# Fitting a nanobody to a PTS EIIB domain

Let's begin with the surface our nanobody covers: a patch of helices and loops where exposed hydrophobic side chains lie among polar and charged ones. It belongs to a PTS EIIB type-3 domain-containing protein from Gammaproteobacteria.

Here is the target: MIKILLISDTGISPQMLAQKMRDDAQARGIDVSIECRSVFDYRECAAEYDAALLAPQSRHHLRECQQSAAAAGKPLACIDPDLFWDLKSAAVLDLALSLLNNP

And here is the starting nanobody: QWQLVESGGGLVQAGGSLRLSCTASGFTFSNHDMAWYRQTAGNEREWVAFIDTGGSTFYAKSVKGRFTISRDNAKNTVYLQMNSLKPEDTAVYYCATPGYDPELGRLAMYWGQGTPVTVSS

The predicted pose of the binder on its target:
């Protein structure tokens, strides 16, 4: 099972996006888990996930998250604001999966 | 019964300004992120602006610098100030908030009925 982390500071919007991403994965027959965690948890849990996605509202933490991802040997990308706020969950899922194929 | 009611839409000439309001009821407004979306005929709704519970704001590329989202928690109201309007901004504008739907057992978007905005050239 592929484990994807969605990193955000706060709010219900990351959970809404994650819910739609799980729906898309199920419809496609892809075995993934998608969890939401805060930026402040990421350094301690980065190694538990296969890839991480940083929400655009937390982009001011990008350098810190990149350092934690590199230390864990895991890929990370920031989600384009238009994809995030339009809830383009299929595209965001593809972004996460592409990180696993092209680390 | 969650309710979102938009107002302030209308006809305005290009380059003009309009202020939209959305009054909420049936939930604790200050605990909810609020957003504006818009829809043109034959297209999907597109995100315009977002404001979180702490007052941080985010904008779609097409409106950044021209539109301003704000909220007044005492009045249960979110606003969209639209300046330098273009014909491309013509759409029905919707106020929205995500929330948990206990009947579905999952998160859902709650929408207002929309307020039409027409920008003439």
């Amino acid at each position: 099972m592929i484990k994807i982390l969605l990193i955000s500071d706060t709010g219900i919007s990351p959970q809404m996006l994650a819910q739609k991403m799980r729906d898309d994965a199920q419809a496609r027959g892809i075995d993934v888990s998608i969890e939401c965690r805060s930026v402040f948890d990421y350094r301690e849990c980065a190694a538990e996930y296969d890839a991480a996605l940083l929400a655009p509202q937390s982009r001011h933490h990008l350098r810190e998250c990149q350092q934690s991802a590199a230390a864990a040997g895991k890929p990370l990308a920031c989600i384009d604001p238009d994809l995030f706020w339009d809830l383009k969950s299929a595209a965001v899922l593809d972004l996460a999966l592409s990180l696993l194929n092209n680390p | 019964q969650w309710q979102l009611v938009e107002s302030g839409g209308g006809l305005v000439q290009a380059g003009g300004s309009l202020r939209l309001s959305c009054t909420a009821s049936g939930f604790t407004f200050s605990n909810h992120d609020m957003a504006w979306y818009r829809q043109t005929a034959g297209n999907e709704r597109e995100w315009v602006a977002f404001i979180d519970t702490g007052g941080s704001t985010f904008y779609a590329k097409s409106v950044k610098g021209r539109f301003t989202i704000s909220r007044d928690n005492a009045k249960n109201t979110v606003y969209l100030q639209m300046n330098s309007l273009k014909p491309e901004d013509t759409a029905v504008y919707y106020c929205a908030t995500p929330g948990y739907d206990p009947e579905l057992g999952r998160l859902a978007m709650y929408w207002g009925q929309g307020t039409p905005v027409t920008v003439s050239s």

Every structure and binding outcome here is computed, and none is measured. Numbering runs sequentially along each chain, without an antibody scheme.

At the start, the binder's CDR3 loop lies along the target's helical stretch from Ile12 to Asp23, while its CDR2 and framework gather around the target's Trp85. Each trial modifies the best design so far, which we call the baseline.

## Trial 1: His32→Tyr + Phe50→Met

In the binder's CDR1, His32 has no lasting contact with the target. In CDR2, Phe50 rests against the target's Trp85. This variant is a keeper, predicted to bind better, and becomes the baseline.

Tyr32 reaches the target's Ile12, Met50 stays against Trp85, and the binder's Trp47 gains contact with Asp82. The larger ring at 32 may cover more hydrophobic surface, but this trial cannot separate the two substitutions.

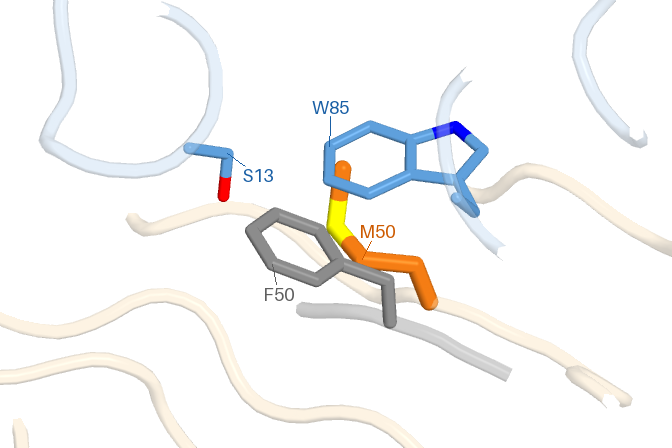
Phe50→Met, with the old side chain gray, the new one orange, and the target's Ser13 and Trp85 blue. Dashes in these pictures mark polar contacts in a single prediction; the text follows the consensus of the predictions, so the two can differ.

## Trial 2: Gly99→Leu

Gly99, in CDR3, only grazes the target's Ile12. Computed against the baseline, the substitution is negative for binding, so glycine stays.

Leucine finds no stable partner, although the binder's Asp33 and Pro98 gain contacts with the target's Ser13 and Met16, respectively. Perhaps the loop needs glycine's backbone freedom.

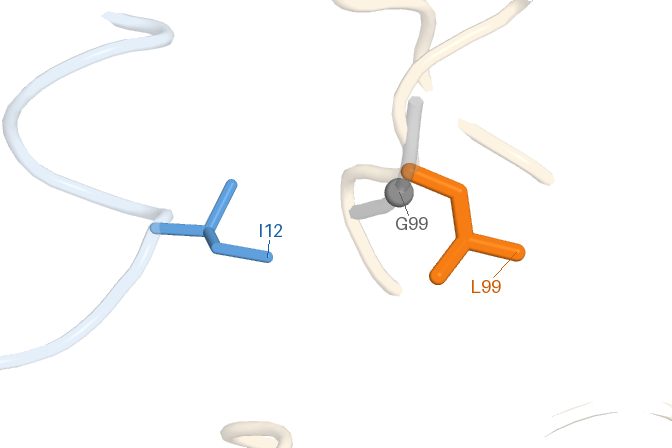
Gly99→Leu beside the target's Ile12.

## Trial 3: Pro98→Met

Next door in CDR3, Pro98 leans on the target's Ile12. Following this substitution, the nanobody is predicted to bind far more strongly, and we carry Met98 forward.

Methionine touches the target's Ser13, Met16 and Leu87. Its long, flexible side chain probably fills a space between helix and loop that proline cannot span.

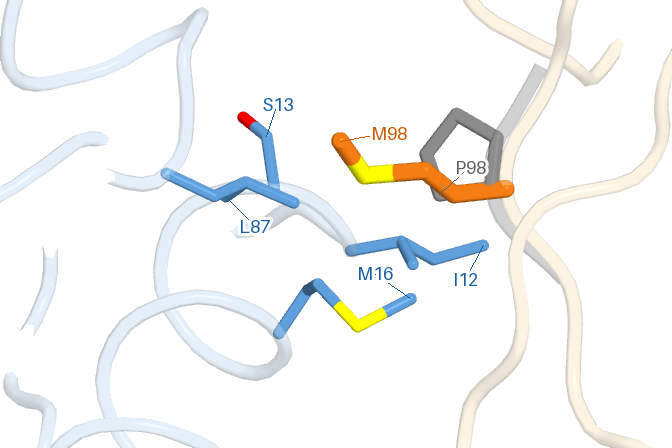
Pro98→Met among the target's Ile12, Ser13, Met16 and Leu87.

## Trial 4: Tyr32→Trp + Phe58→Ser

The binder's Tyr32 touches the target's Ile12, and Phe58, in CDR2, lies against Gln57 and Trp85. What this pair produces is much weaker predicted binding, and the baseline stands.

The complex cannot be modelled reliably, so we have no new contacts to read. Crowding at 32 or loss of the ring at 58 could each be responsible.

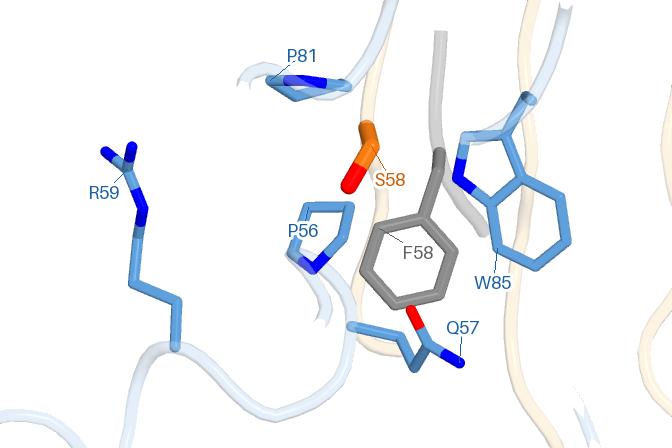
Phe58→Ser near the target's Gln57, Arg59 and Trp85.

## Trial 5: Phe58→Asp

Now Phe58 changes alone, putting an acid where its ring meets the target's Gln57 and Trp85. For predicted binding, this is essentially inconsequential, and we keep phenylalanine.

Asp58 forms a salt bridge with the target's Arg59, while the ring's contacts disappear and the binder's Trp47 loses its packing against Asp86. The new charge pair may roughly repay those losses.

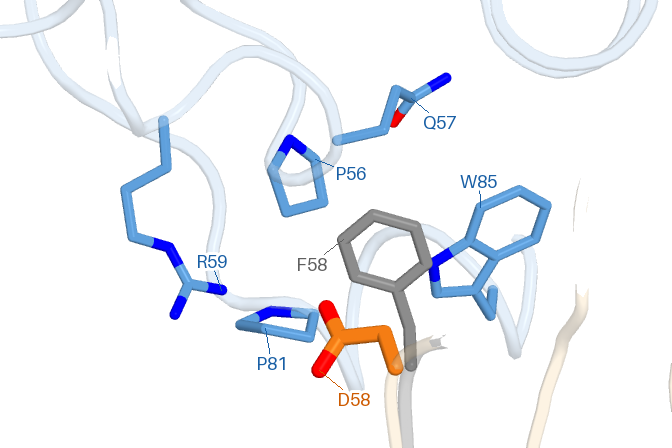
Phe58→Asp near the target's Gln57, Arg59 and Trp85.

## Trial 6: Met50→Phe

The binder's Met50, which touches the target's Trp85, returns to its original residue. With phenylalanine, the modelled binder appears to bind more tightly, and this becomes the baseline.

The partner is still Trp85, which a rigid ring may suit better than a flexible chain. This also suggests that Tyr32 drove the gain in trial 1, although position 98 has changed since.

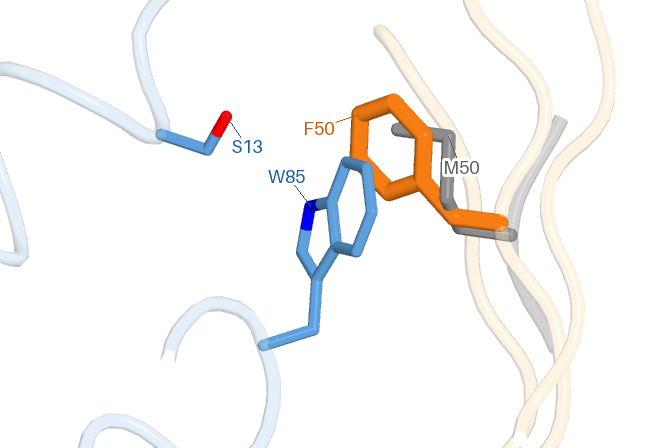
Met50→Phe with the target's Ser13 and Trp85.

## Trial 7: Phe50→Val

We stay at 50, exchanging the ring against the target's Trp85 for a small, branched side chain. The valine variant is one to keep, with better predicted binding.

Val50 still touches Trp85, and the binder's Trp47 gains a hydrogen bond to the target's Asp82. Size alone cannot explain why valine leads phenylalanine and methionine trails both. Valine may combine limited flexibility with room for Trp47 to settle.

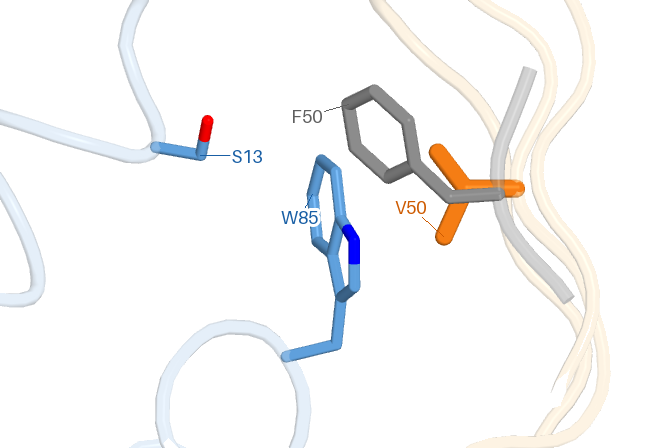
Phe50→Val with the target's Ser13 and Trp85.

## Trial 8: Met98→Pro

Here we restore proline where the binder's Met98 spans the target's Ser13, Met16 and Leu87. Against the baseline, the computed outcome is strongly negative for binding, so methionine stays.

Proline touches Ile12 and Met16 but misses Leu87. The binder's Asp33 gains a hydrogen bond to Ser13, while Trp47 loses its bond to Asp82. As in trial 3, reach seems to matter.

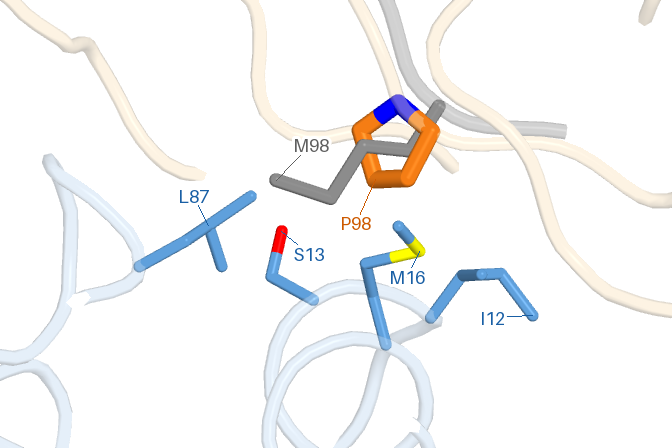
Met98→Pro among the target's Ile12, Ser13, Met16 and Leu87.

## Trial 9: Phe58→Asp

Aspartate again replaces the ring against the target's Gln57 and Trp85, now in a binder carrying Val50. Following this substitution, the nanobody is expected to bind far more weakly, and we discard it.

No trustworthy pose emerges. Yet the only difference from the roughly neutral trial 5 is valine instead of methionine at 50. With a smaller residue there, covering Trp85 may depend more on Phe58. A substitution's effect can change with its neighbours.

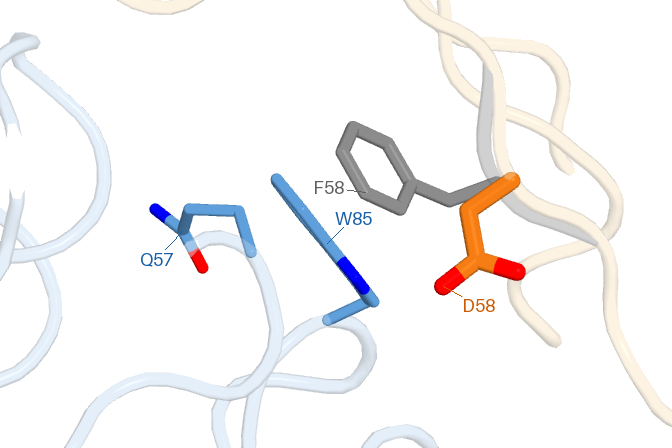
Phe58→Asp laid onto the earlier design's pose, with the target's Gln57 and Trp85.

## Trial 10: Met98→Phe

An aromatic ring replaces the binder's Met98 against the target's Ser13, Met16 and Leu87. What this produces is far weaker predicted binding, so the baseline holds.

Phenylalanine touches the same residues, but the binder's Met109 loses the contact it has with Leu87 in the baseline. The bulky ring may disturb packing that methionine accommodates. Sharing partners does not guarantee an equal fit.

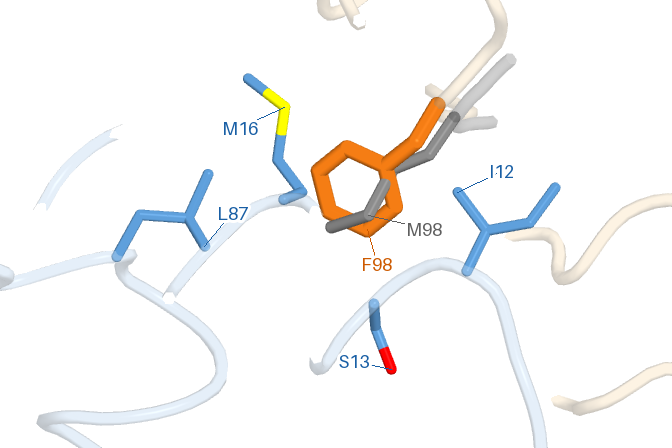
Met98→Phe among the target's Ile12, Ser13, Met16 and Leu87.

## Trial 11: Leu107→Trp

Leu107, in CDR3, nestles among the target's Ile12, Gln15 and Met16 and makes a backbone hydrogen bond to Gln19. For predicted binding, tryptophan is harmful, and leucine remains.

Trp107 keeps those contacts and adds packing against Gln19. However, the binder's Tyr32 loses Ile12 and its Met98 loses Leu87, suggesting that the large ring fits at its neighbours' expense.

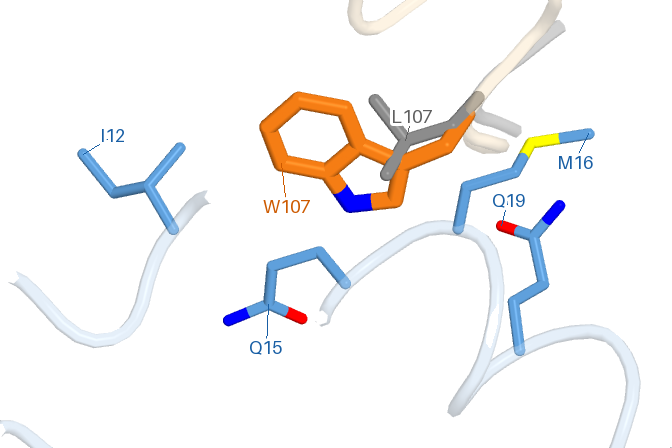
Leu107→Trp against the target's Ile12, Gln15, Met16 and Gln19.

## Trial 12: Met98→Pro + Ala108→Val

Both positions are in CDR3: Met98 contacts the target's Ser13, Met16 and Leu87, while Ala108 just brushes Met16. With this pair, the modelled binder appears to bind much less tightly, and we take neither.

Pro98 rests only on Ile12, Val108 still hardly reaches Met16, and the binder's Asp33 gains a hydrogen bond to Ser13. Given trial 8, proline could account for the loss, and valine does not rescue it.

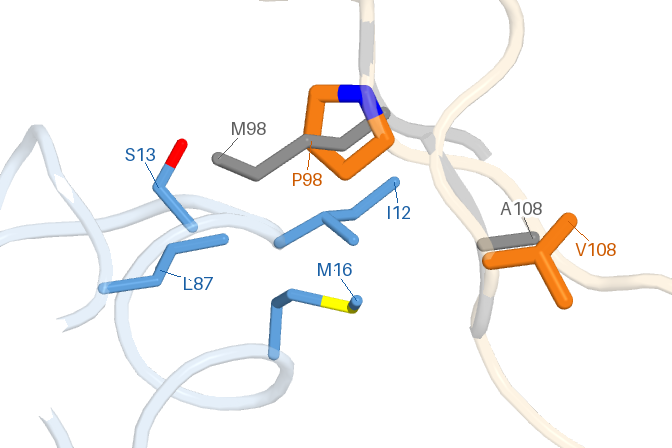
Met98→Pro + Ala108→Val with the target's Ile12, Ser13, Met16 and Leu87.

## Trial 13: Tyr32→Phe + Met109→Tyr

The binder's Tyr32 meets the target's Ile12, and Met109, in CDR3, lies against Met16 and Leu87. This variant is one to drop, predicted to bind far worse.

There is no dependable pose to explain why. Tyrosine might crowd the space at 109, or the hydroxyl at 32 might matter, and we cannot tell which.

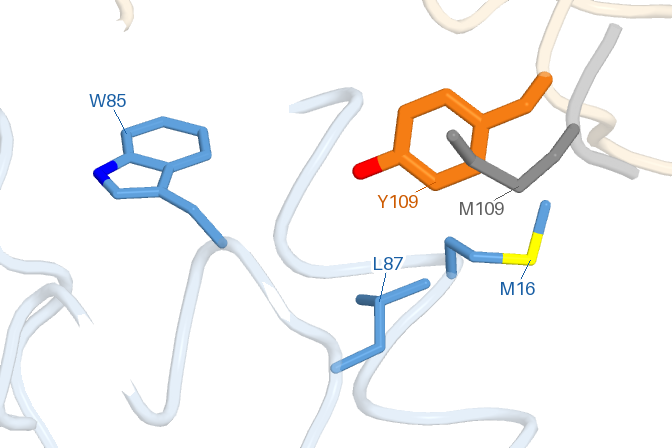
Met109→Tyr near the target's Met16, Trp85 and Leu87.

## Trial 14: Arg106→Asn

Arg106, in CDR3, lies along the target's Gln19 and forms a salt bridge with Asp23. Computed against the baseline, asparagine is strongly negative for binding, so arginine stays.

Asn106 holds no steady contact, and the backbone hydrogen bond from the binder's Leu107 to Gln19 goes too. Arginine's length and charge probably anchor this part of the loop.

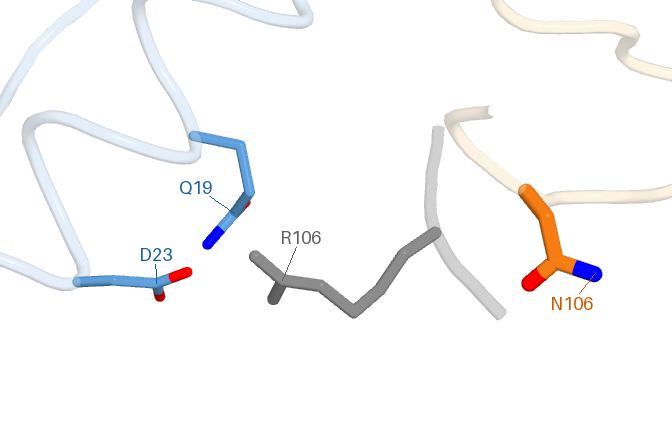
Arg106→Asn with the target's Gln19 and Asp23.

## Trial 15: Met98→Glu

Glutamate brings similar length and a negative charge to where the binder's Met98 meets the target's Ser13, Met16 and Leu87. Following this substitution, the nanobody is predicted to bind much more weakly, and we keep methionine.

The pose is too uncertain to read. A plausible cause is the cost of stripping water from a carboxylate beside hydrophobic residues.

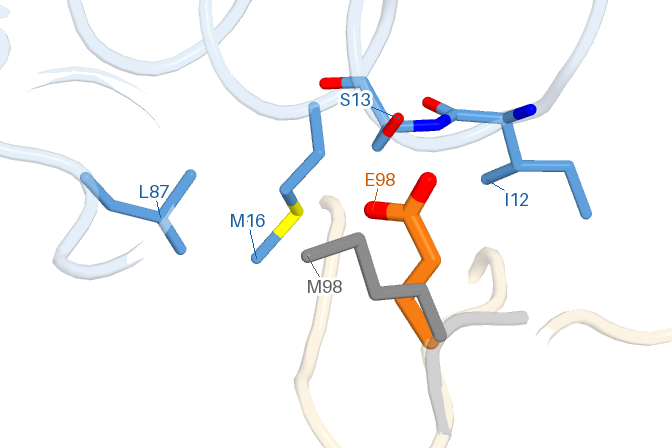
Met98→Glu laid onto the earlier design's pose, with the target's Ile12, Ser13, Met16 and Leu87.

## Trial 16: Leu107→Val

Now we shorten the binder's Leu107, which sits against the target's Ile12, Gln15 and Met16. What valine produces is much weaker predicted binding, leaving the baseline unchanged.

Val107 retains Ile12, Met16 and the backbone bond to Gln19, but misses Gln15. The binder's Tyr32 also loses Ile12, and its Met109 loses Leu87. Underfilling this site may loosen the surrounding interface.

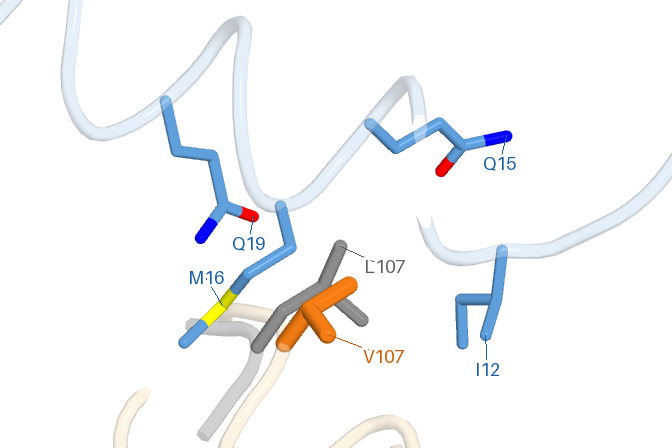
Leu107→Val against the target's Ile12, Gln15, Met16 and Gln19.

## Trial 17: Leu107→Gln

Glutamine puts a polar amide where the binder's Leu107 meets the target's Ile12, Gln15 and Met16. For predicted binding, this is very harmful, and leucine stays.

Gln107 touches Gln15 and Met16 but loses Ile12 and the backbone bond to Gln19, while the binder's Met98 loses Leu87. An amide is probably a poor match for this largely nonpolar spot.

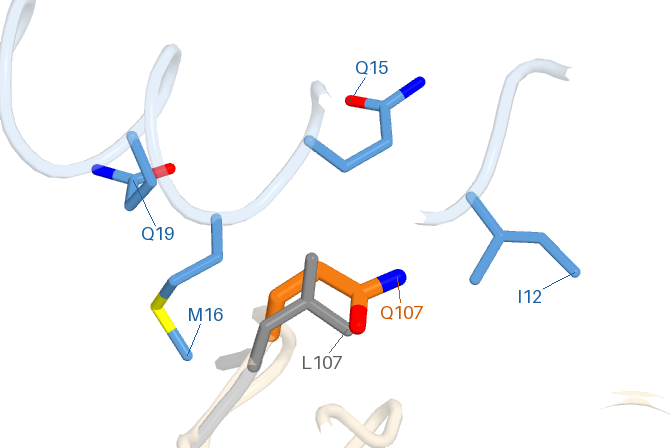
Leu107→Gln against the target's Ile12, Gln15, Met16 and Gln19.

## Trial 18: Arg106→Tyr

A neutral ring replaces the binder's Arg106, the partner of the target's Gln19 and Asp23. With tyrosine, the modelled binder appears to bind far less tightly, so we retain arginine.

Tyr106 finds no lasting partner, and the binder's Leu107 again loses its backbone bond to Gln19. Small and large neutral residues fare alike here, which points to the salt bridge.

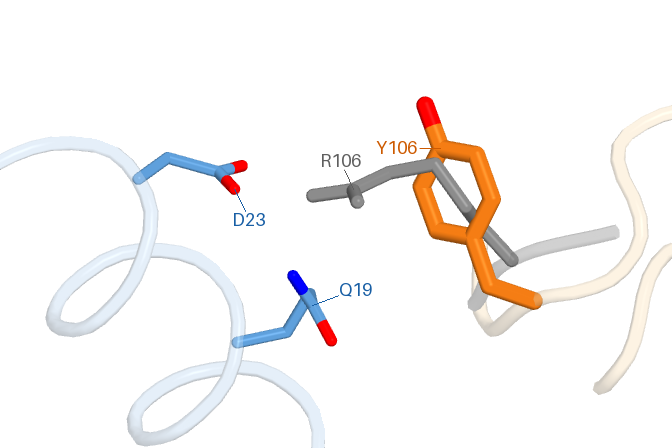
Arg106→Tyr with the target's Gln19 and Asp23.

## The resulting design: His32→Tyr + Phe50→Val + Pro98→Met

The best design overall comes from trial 7. Its interface is confidently modelled, and it is predicted to bind far better than the starting nanobody.

Here is its sequence: QWQLVESGGGLVQAGGSLRLSCTASGFTFSNYDMAWYRQTAGNEREWVAVIDTGGSTFYAKSVKGRFTISRDNAKNTVYLQMNSLKPEDTAVYYCATMGYDPELGRLAMYWGQGTPVTVSS

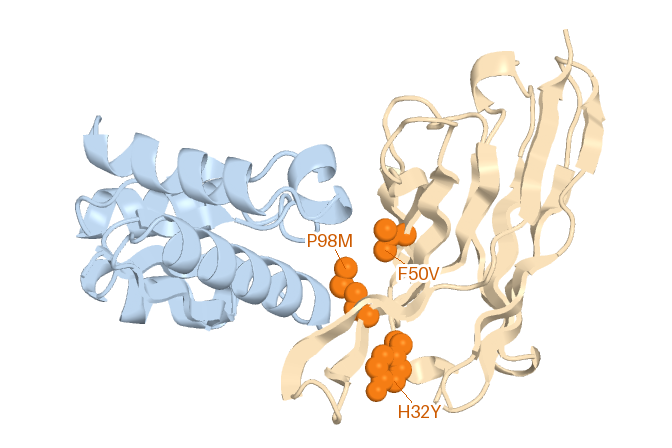
The whole final complex, with the target pale blue, the binder pale orange, and side chains that differ from the start as orange spheres.

So what does this target want? Around its Ile12, Met16 and Leu87, the predictions favor closely fitted hydrophobic side chains: a flexible methionine at binder position 98 and a medium-sized leucine at 107. The binder's Tyr32 and Met109 complete that cover, though neither is varied alone. They also favor arginine at 106, facing the target's Asp23, and glycine over leucine at 99.

Around the target's Trp85, they favor a compact valine at 50 together with phenylalanine at 58. The binder's framework adds contacts that these trials leave untested: Tyr37 with the backbone of Trp85, Glu44 with Lys88, and Trp47 with Pro81, Asp82, Trp85 and Asp86.

The predictions argue against proline, a bulky ring or an acid at 98, against larger, shorter or polar replacements at 107, and against removing the charge at 106. And once position 50 is valine, they argue against trading the ring at 58 for an acid.